The target, a bacterial nucleotidyltransferase family protein, posed a problem of mixed chemistry. Its site combined a loop rich in aromatic and other nonpolar side chains with a helix bearing charged and polar ones. A binder had to cover the greasy surface while leaving nearby polar groups, including the loop's backbone, with hydrogen-bonding partners.

Target sequence: MDTIEDFEDFLFLLNKFKVRYLIIGGLAFIFHAKPRYTKDMDVWIDPEIGNIKNINRALAEFGSPYFISLPMQKDEILQLGVAPDRIDIFLRLSGVEFANAWENKIESAYGSVDTYWIDIDNLIKTKKGINSPRHQDDVQVLLKVKDRKA

Starting minibinder, 84 residues: SRRRRRRILRRAEELQRLLERGELESVRRKAKELLEELRRSGSDDEDERMVAVALADVIFAIETGDEEYAAFAIKHIINILAAQ

A model of the two together, with the target as the first chain:
Amino acid sequence: MDTIEDFEDFLFLLNKFKVRYLIIGGLAFIFHAKPRYTKDMDVWIDPEIGNIKNINRALAEFGSPYFISLPMQKDEILQLGVAPDRIDIFLRLSGVEFANAWENKIESAYGSVDTYWIDIDNLIKTKKGINSPRHQDDVQVLLKVKDRKA
Amino acid sequence: SRRRRRRILRRAEELQRLLERGELESVRRKAKELLEELRRSGSDDEDERMVAVALADVIFAIETGDEEYAAFAIKHIINILAAQ
């Protein structure tokens, strides 16, 4: 299975339907720290009703049966596919605000598709709230990356 | 089951026809009836869970005046159920 092609197709549709999103998690860690690949893509979206309608249109064209509920916008994670490829869509993340992260977004690419990435400061914040040795190791790596660039 | 799936599909197709005729209150009422039926059944069927989510979106869209999104959500329900 071509993981890059599936992620590119999904991100292309997010752009087509004008979804406001940020790539986060493991891919964003790789983007900032530059070590390895991952089999999953995590995407954080603006939970505004119009944006949720836009991503539901993108999901439908992607071939997903999943919809994000308009009336009950709680902390939801929508998982598309099963290993080796998984796309997780987050509505809310603890300790960070989408509006602030969106203002500080990094415009770059994934494969051949122009994309939007979470900035290193907000990425660190999302990982600090996770009680896991792996995530705390990631925080230390990101802090070193940030210090080298300062 | 296949019989249950076909029955739900026919009800979604009815919602589509009602919306095309502008019978918004009928769409809202019948969508709510179907949604409550699906929630009562407690089915573990993933397709039925997604149909329930989309029905809630239909109701919300009608109540907030977004007929275009309601039509989209009904079409999505039909697509889920028509898939084998």

All structures and outcomes were computed, and none was confirmed by experiment.

At the start, the binder's third and fourth helices lay against the target loop from Pro65 to Pro71, with several side chains gathered around target Phe67. Binder Phe60 touched target Ile49, Leu70 and Pro71, and binder Asp66 formed a salt bridge with target Lys53. Each round made one edit to the best design so far.

## Round 1: position 69

Bearing methionine in place of Tyr69, the binder was predicted to bind far less strongly. This fourth-helix tyrosine had rested against target Lys53 and Leu70 and hydrogen-bonded to target Asn56. Methionine lacks both ring and hydroxyl, a plausible cause, although the variant could not be placed reliably.

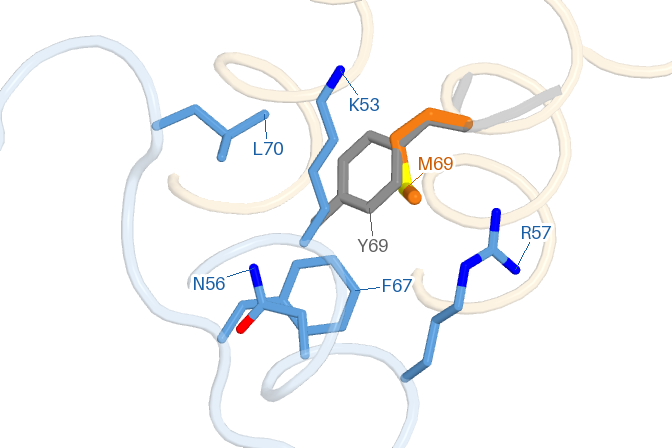
Methionine (orange) in place of Tyr69 (gray), overlaid on the earlier pose, with target Lys53, Asn56 and Leu70 (blue). Throughout, dashed lines are the polar contacts of just the one model drawn; some don't hold up in repeat predictions, and the text doesn't count them.

## Round 2: position 50

With alanine in place of Met50, predicted affinity climbed, and the edit was carried forward. The smaller third-helix residue still touched target Pro65 and Tyr66, while binder Asp57 gained a hydrogen bond to target Asn56. Removing bulk may have let the helix settle better.

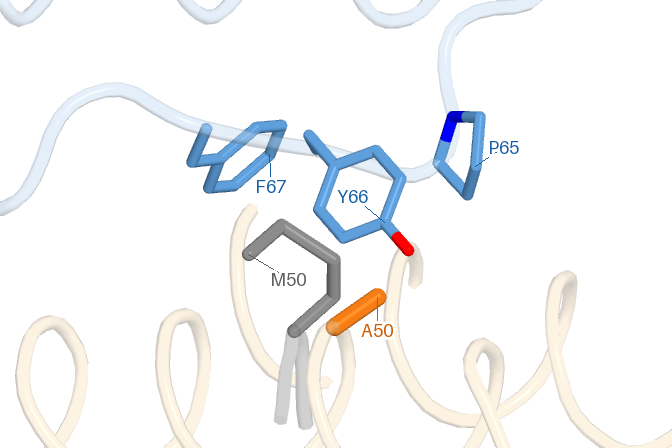
Alanine in place of Met50, beside target Pro65 and Tyr66.

## Round 3: position 69

The computed change for valine in place of Tyr69 was a large decrease in binding. No dependable arrangement of the complex emerged. Short, branched valine probably could not span target Lys53 and Leu70, and its side chain offered target Asn56 no hydrogen bond.

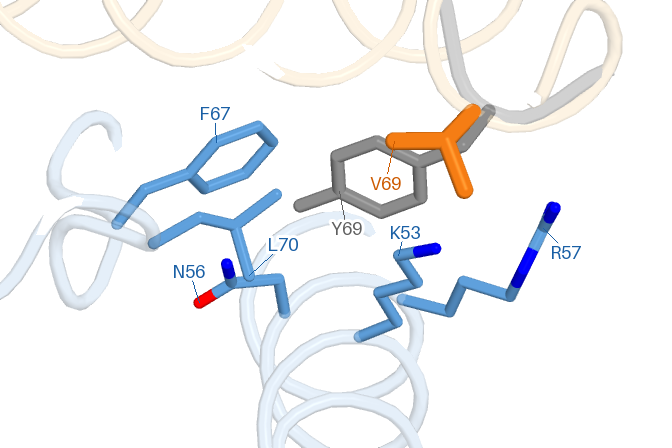
Valine in place of Tyr69, overlaid on the earlier pose, with target Lys53, Asn56 and Leu70.

## Round 4: position 54

Lysine in place of Ala54 yielded a looser binder in the prediction. Like alanine, it touched target Phe67 from the third helix, and it added a hydrogen bond to the backbone of target Pro65. However, binder His76 lost its own bond to that backbone, binder Asp57 its bond to target Asn56, and binder Ala50 its contact with target Tyr66. The losses apparently outweighed the gain.

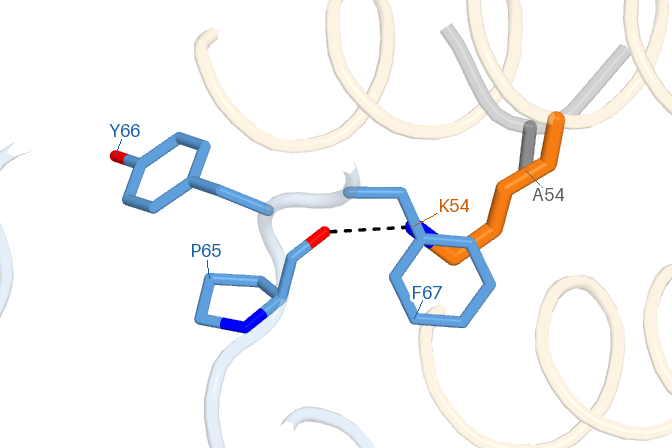
Lysine in place of Ala54, near target Pro65 and Phe67.

## Round 5: position 69

Modelled binding with tryptophan in place of Tyr69 was greatly impaired. Tyrosine's contacts with target Lys53, Asn56 and Leu70 gave way to an uncertain placement, suggesting that aromatic character alone was insufficient.

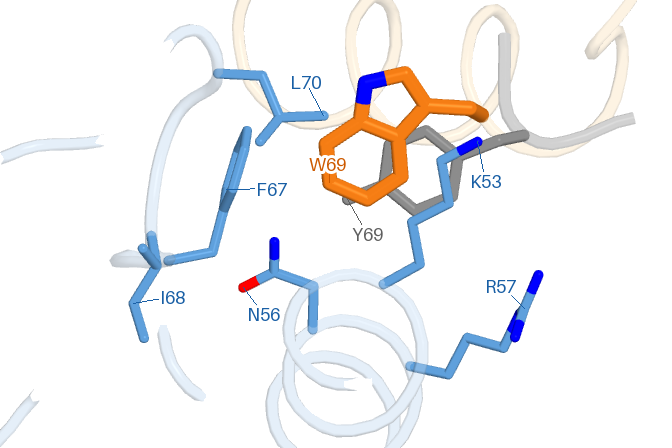
Tryptophan in place of Tyr69, with target Lys53, Asn56 and Leu70.

## Round 6: position 80

Bearing valine in place of Ile80, the binder was expected to bind more strongly, and this became the best design so far. Both residues met target Pro65 from the fourth helix, so the contacts did not explain the gain.

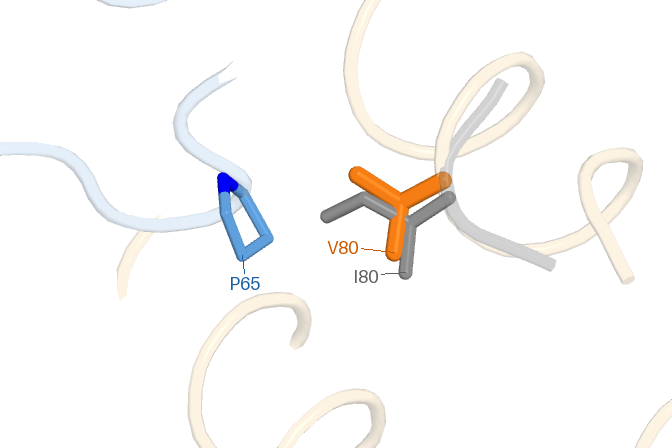
Valine in place of Ile80, beside target Pro65.

## Round 7: position 72

With leucine in place of Phe72, predicted affinity fell steeply. The fourth-helix ring had covered target Asn56, Arg57, Ala60 and Phe67, of which leucine reached only Arg57 and Phe67. Binder Glu46 and Asp57 also lost hydrogen bonds, and binder Ala54 left target Phe67. A broad, flat face seemed better suited to bridging the target's helix and loop.

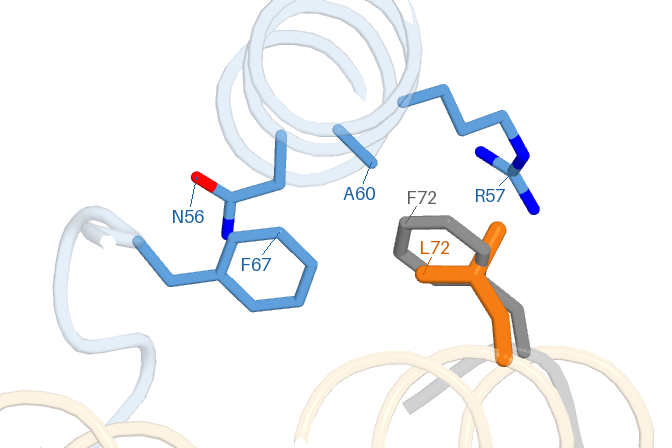
Leucine in place of Phe72, with target Asn56, Arg57, Ala60 and Phe67.

## Round 8: position 76

The computed effect of glutamate in place of His76 was a large decrease in binding. This fourth-helix histidine had touched target Ala60, Pro65 and Phe67 and hydrogen-bonded to the proline's backbone. Glutamate lost both links to the proline, and binder Glu46, Ala50 and Asp57 shed contacts too. A carboxylate cannot donate a hydrogen bond to a backbone carbonyl, which probably contributed.

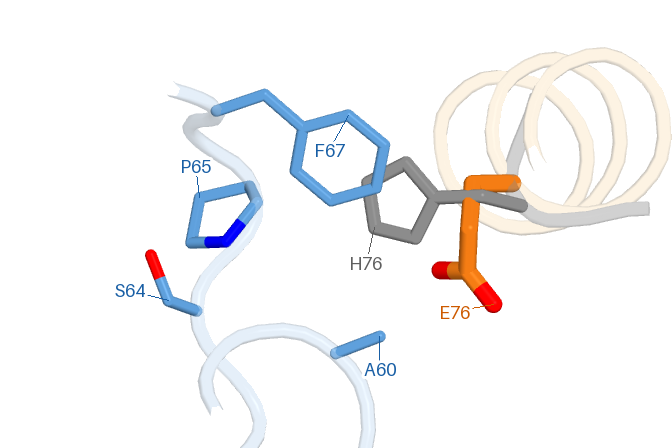
Glutamate in place of His76, with target Ala60, Pro65 and Phe67.

## Round 9: position 57

Lysine in place of Asp57 yielded a far looser predicted binder. From the third helix, aspartate had touched target Leu70 and hydrogen-bonded to its backbone and to target Asn56. The variant had no trustworthy placement; a long, positive side chain may not have fitted this short-range polar network.

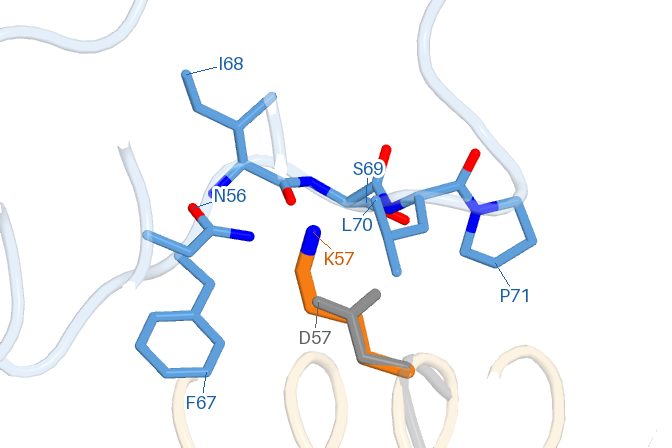
Lysine in place of Asp57, overlaid on the earlier pose, with target Asn56 and Leu70.

## Round 10: position 54

Predicted binding with leucine in place of Ala54 was severely impaired. Contact with target Phe67 remained, but binder Glu46, Ala50 and Asp57 lost links to target Tyr66, Pro65 and Asn56, respectively. As with lysine here, added bulk seemed to unsettle the helix.

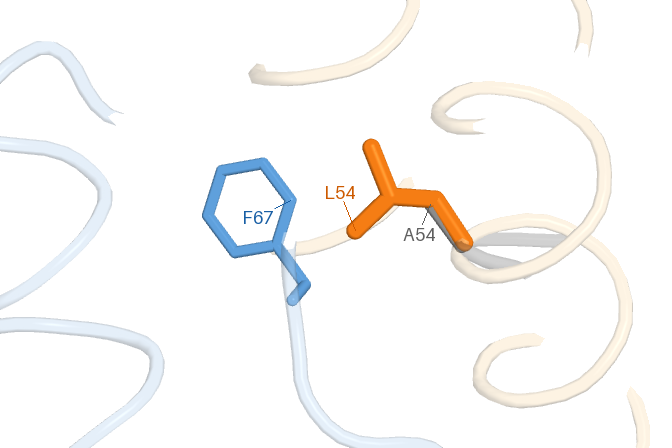
Leucine in place of Ala54, beside target Phe67.

## Round 11: position 76

Bearing leucine in place of His76, the binder was computed to bind much less strongly. Leucine retained only target Phe67, giving up target Ala60, Pro65 and the backbone hydrogen bond, which its nonpolar side chain cannot make. Binder Ala50 left the target loop, and binder Glu46 exchanged its hydrogen bond to target Tyr66 for simple contact.

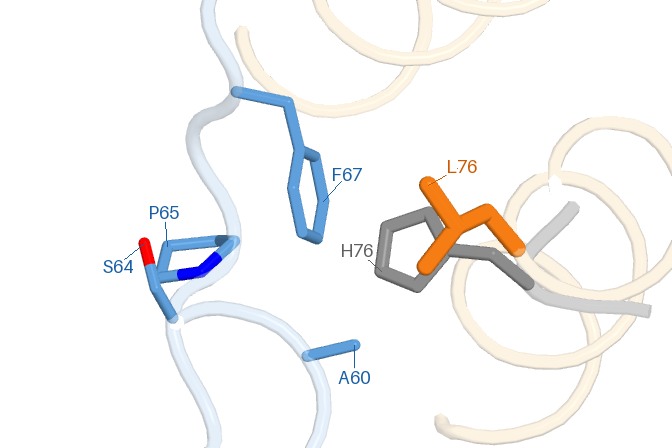
Leucine in place of His76, with target Ala60, Pro65 and Phe67.

## Round 12: position 76

With tyrosine in place of His76, modelled affinity dropped, though less than with glutamate or leucine. The ring kept target Ala60 and Phe67 but lost target Pro65 and its backbone bond. Binder Ala50 again left the loop, while binder Glu46 traded its bond to target Tyr66 for contact with the proline. Tyrosine perhaps imitated histidine's flat face while being too long for its hydrogen bond.

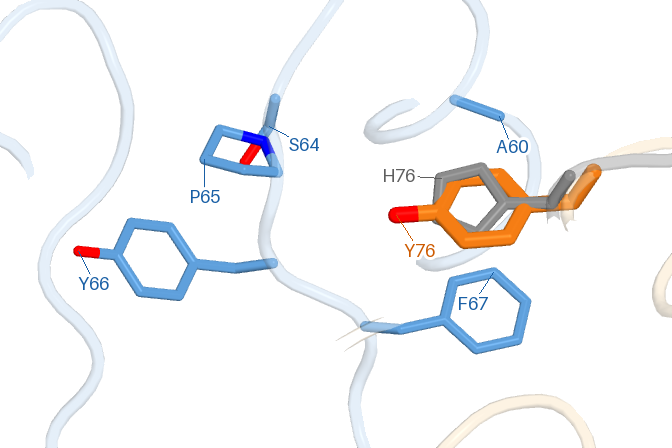
Tyrosine in place of His76, with target Ala60, Pro65 and Phe67.

## Round 13: position 46

The computed change in binding for aspartate in place of Glu46 was negligible, and the edit was not kept. The third-helix glutamate had bonded to target Tyr66 through its own backbone, whereas aspartate only grazed that residue, suggesting the bond contributed little.

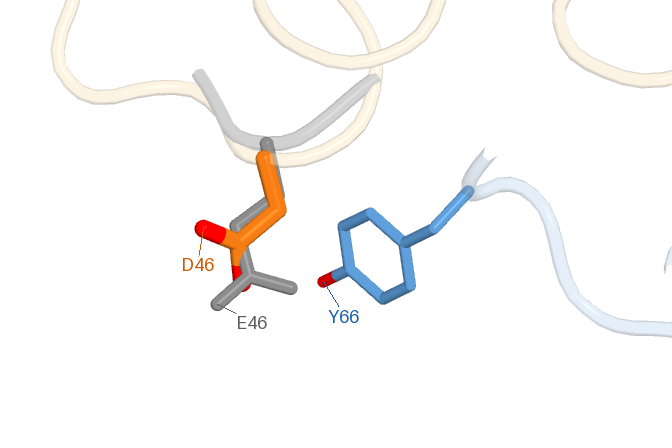
Aspartate in place of Glu46, near target Tyr66.

## Round 14: position 69

Histidine in place of Tyr69 yielded a much looser binder in the prediction, with no convincing placement. Although aromatic and able to hydrogen-bond, histidine may have been too short to reach target Asn56 while covering target Lys53 and Leu70 as tyrosine had.

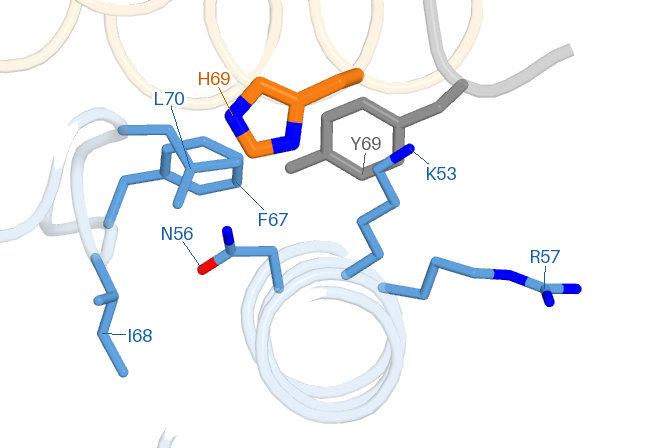
Histidine in place of Tyr69, with target Lys53, Asn56 and Leu70.

## Round 15: position 46

Predicted binding with valine in place of Glu46 was essentially preserved, and glutamate was retained. Valine kept the backbone hydrogen bond to target Tyr66 and also leaned against that residue. Side-chain charge seemed unimportant here.

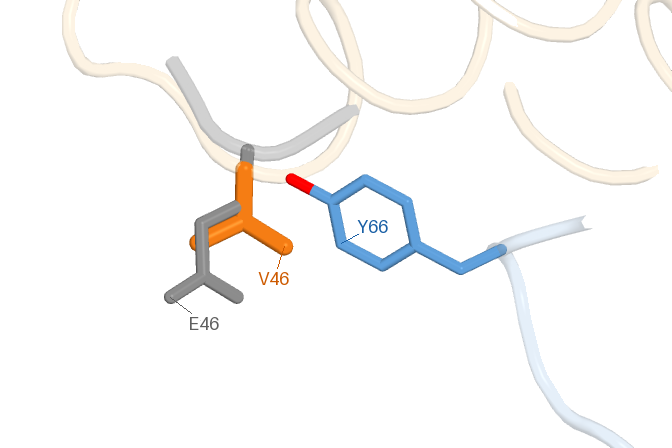
Valine in place of Glu46, near target Tyr66.

## Round 16: position 69

Bearing tryptophan in place of Tyr69, now alongside Val80, the binder was again predicted to bind far less strongly. No reliable complex replaced tyrosine's fit against target Lys53, Asn56 and Leu70, presumably because the larger ring could not reproduce its geometry.

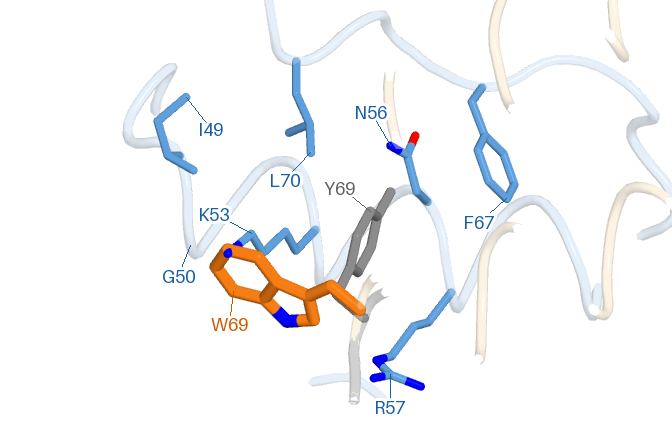
Tryptophan in place of Tyr69, overlaid on the earlier pose, with target Lys53, Asn56 and Leu70.

## Round 17: position 54

With tryptophan in place of Ala54, expected affinity fell sharply. Alanine had sat against target Phe67, whereas this variant could not be positioned with any certainty. Together with lysine and leucine, it implied little spare room there.

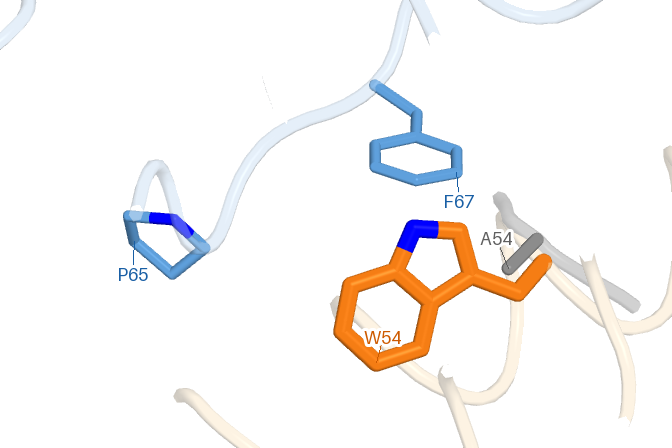
Tryptophan in place of Ala54, with target Pro65 and Phe67.

## Round 18: position 57

The computed change for asparagine in place of Asp57 was a large increase in binding, and the edit was kept. Asparagine preserved the hydrogen bond to target Asn56 and contact with target Leu70, added contact with target Phe67, and bonded to the target backbone at Ile68 instead of Leu70. Binder Val53 lost touch with target Ser69. The neutral amide can both donate and accept hydrogen bonds, and was probably easier than a carboxylate to bury among nonpolar residues.

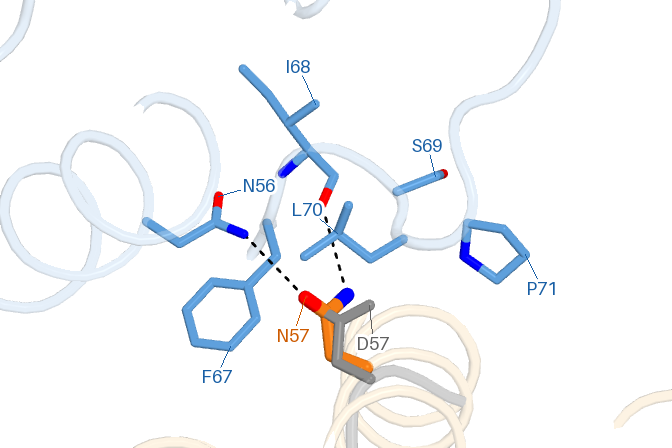
Asparagine in place of Asp57, with target Asn56, Phe67, Ile68 and Leu70.

## The final design

The best design overall carried alanine in place of Met50, valine in place of Ile80 and asparagine in place of Asp57. It was predicted to bind far better than the start, through a confidently modelled interface.

Final sequence: SRRRRRRILRRAEELQRLLERGELESVRRKAKELLEELRRSGSDDEDERAVAVALANVIFAIETGDEEYAAFAIKHIINVLAAQ

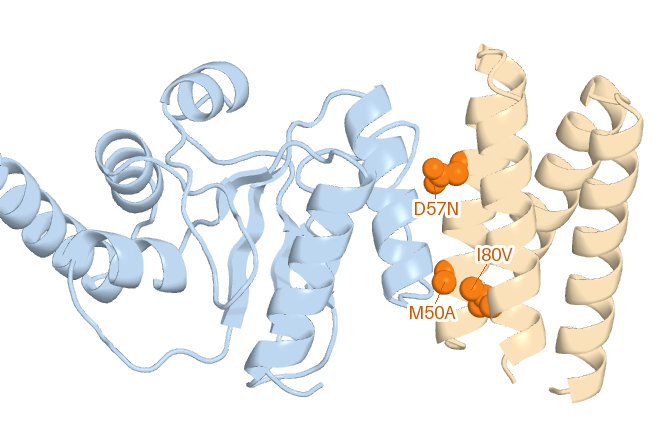
The final complex, with the target pale blue, the binder pale orange and the edited side chains as orange spheres.

The predictions favored a binder that enclosed target Phe67 while satisfying the surrounding polar groups. On the fourth helix, this meant Tyr69 with its ring and its bond to target Asn56, a broad aromatic Phe72, and His76 bonding to the backbone of target Pro65. On the third, it meant a neutral amide at position 57. Small nonpolar side chains were preferred against the loop: alanine at binder positions 50 and 54, and valine at 80. Binder position 46 tolerated both replacements, while binder Val53, Phe60 and Asp66 made contacts that went untested. The predictions argued against bulk at binder position 54, charge at 57, and every replacement tried at 69, 72 and 76.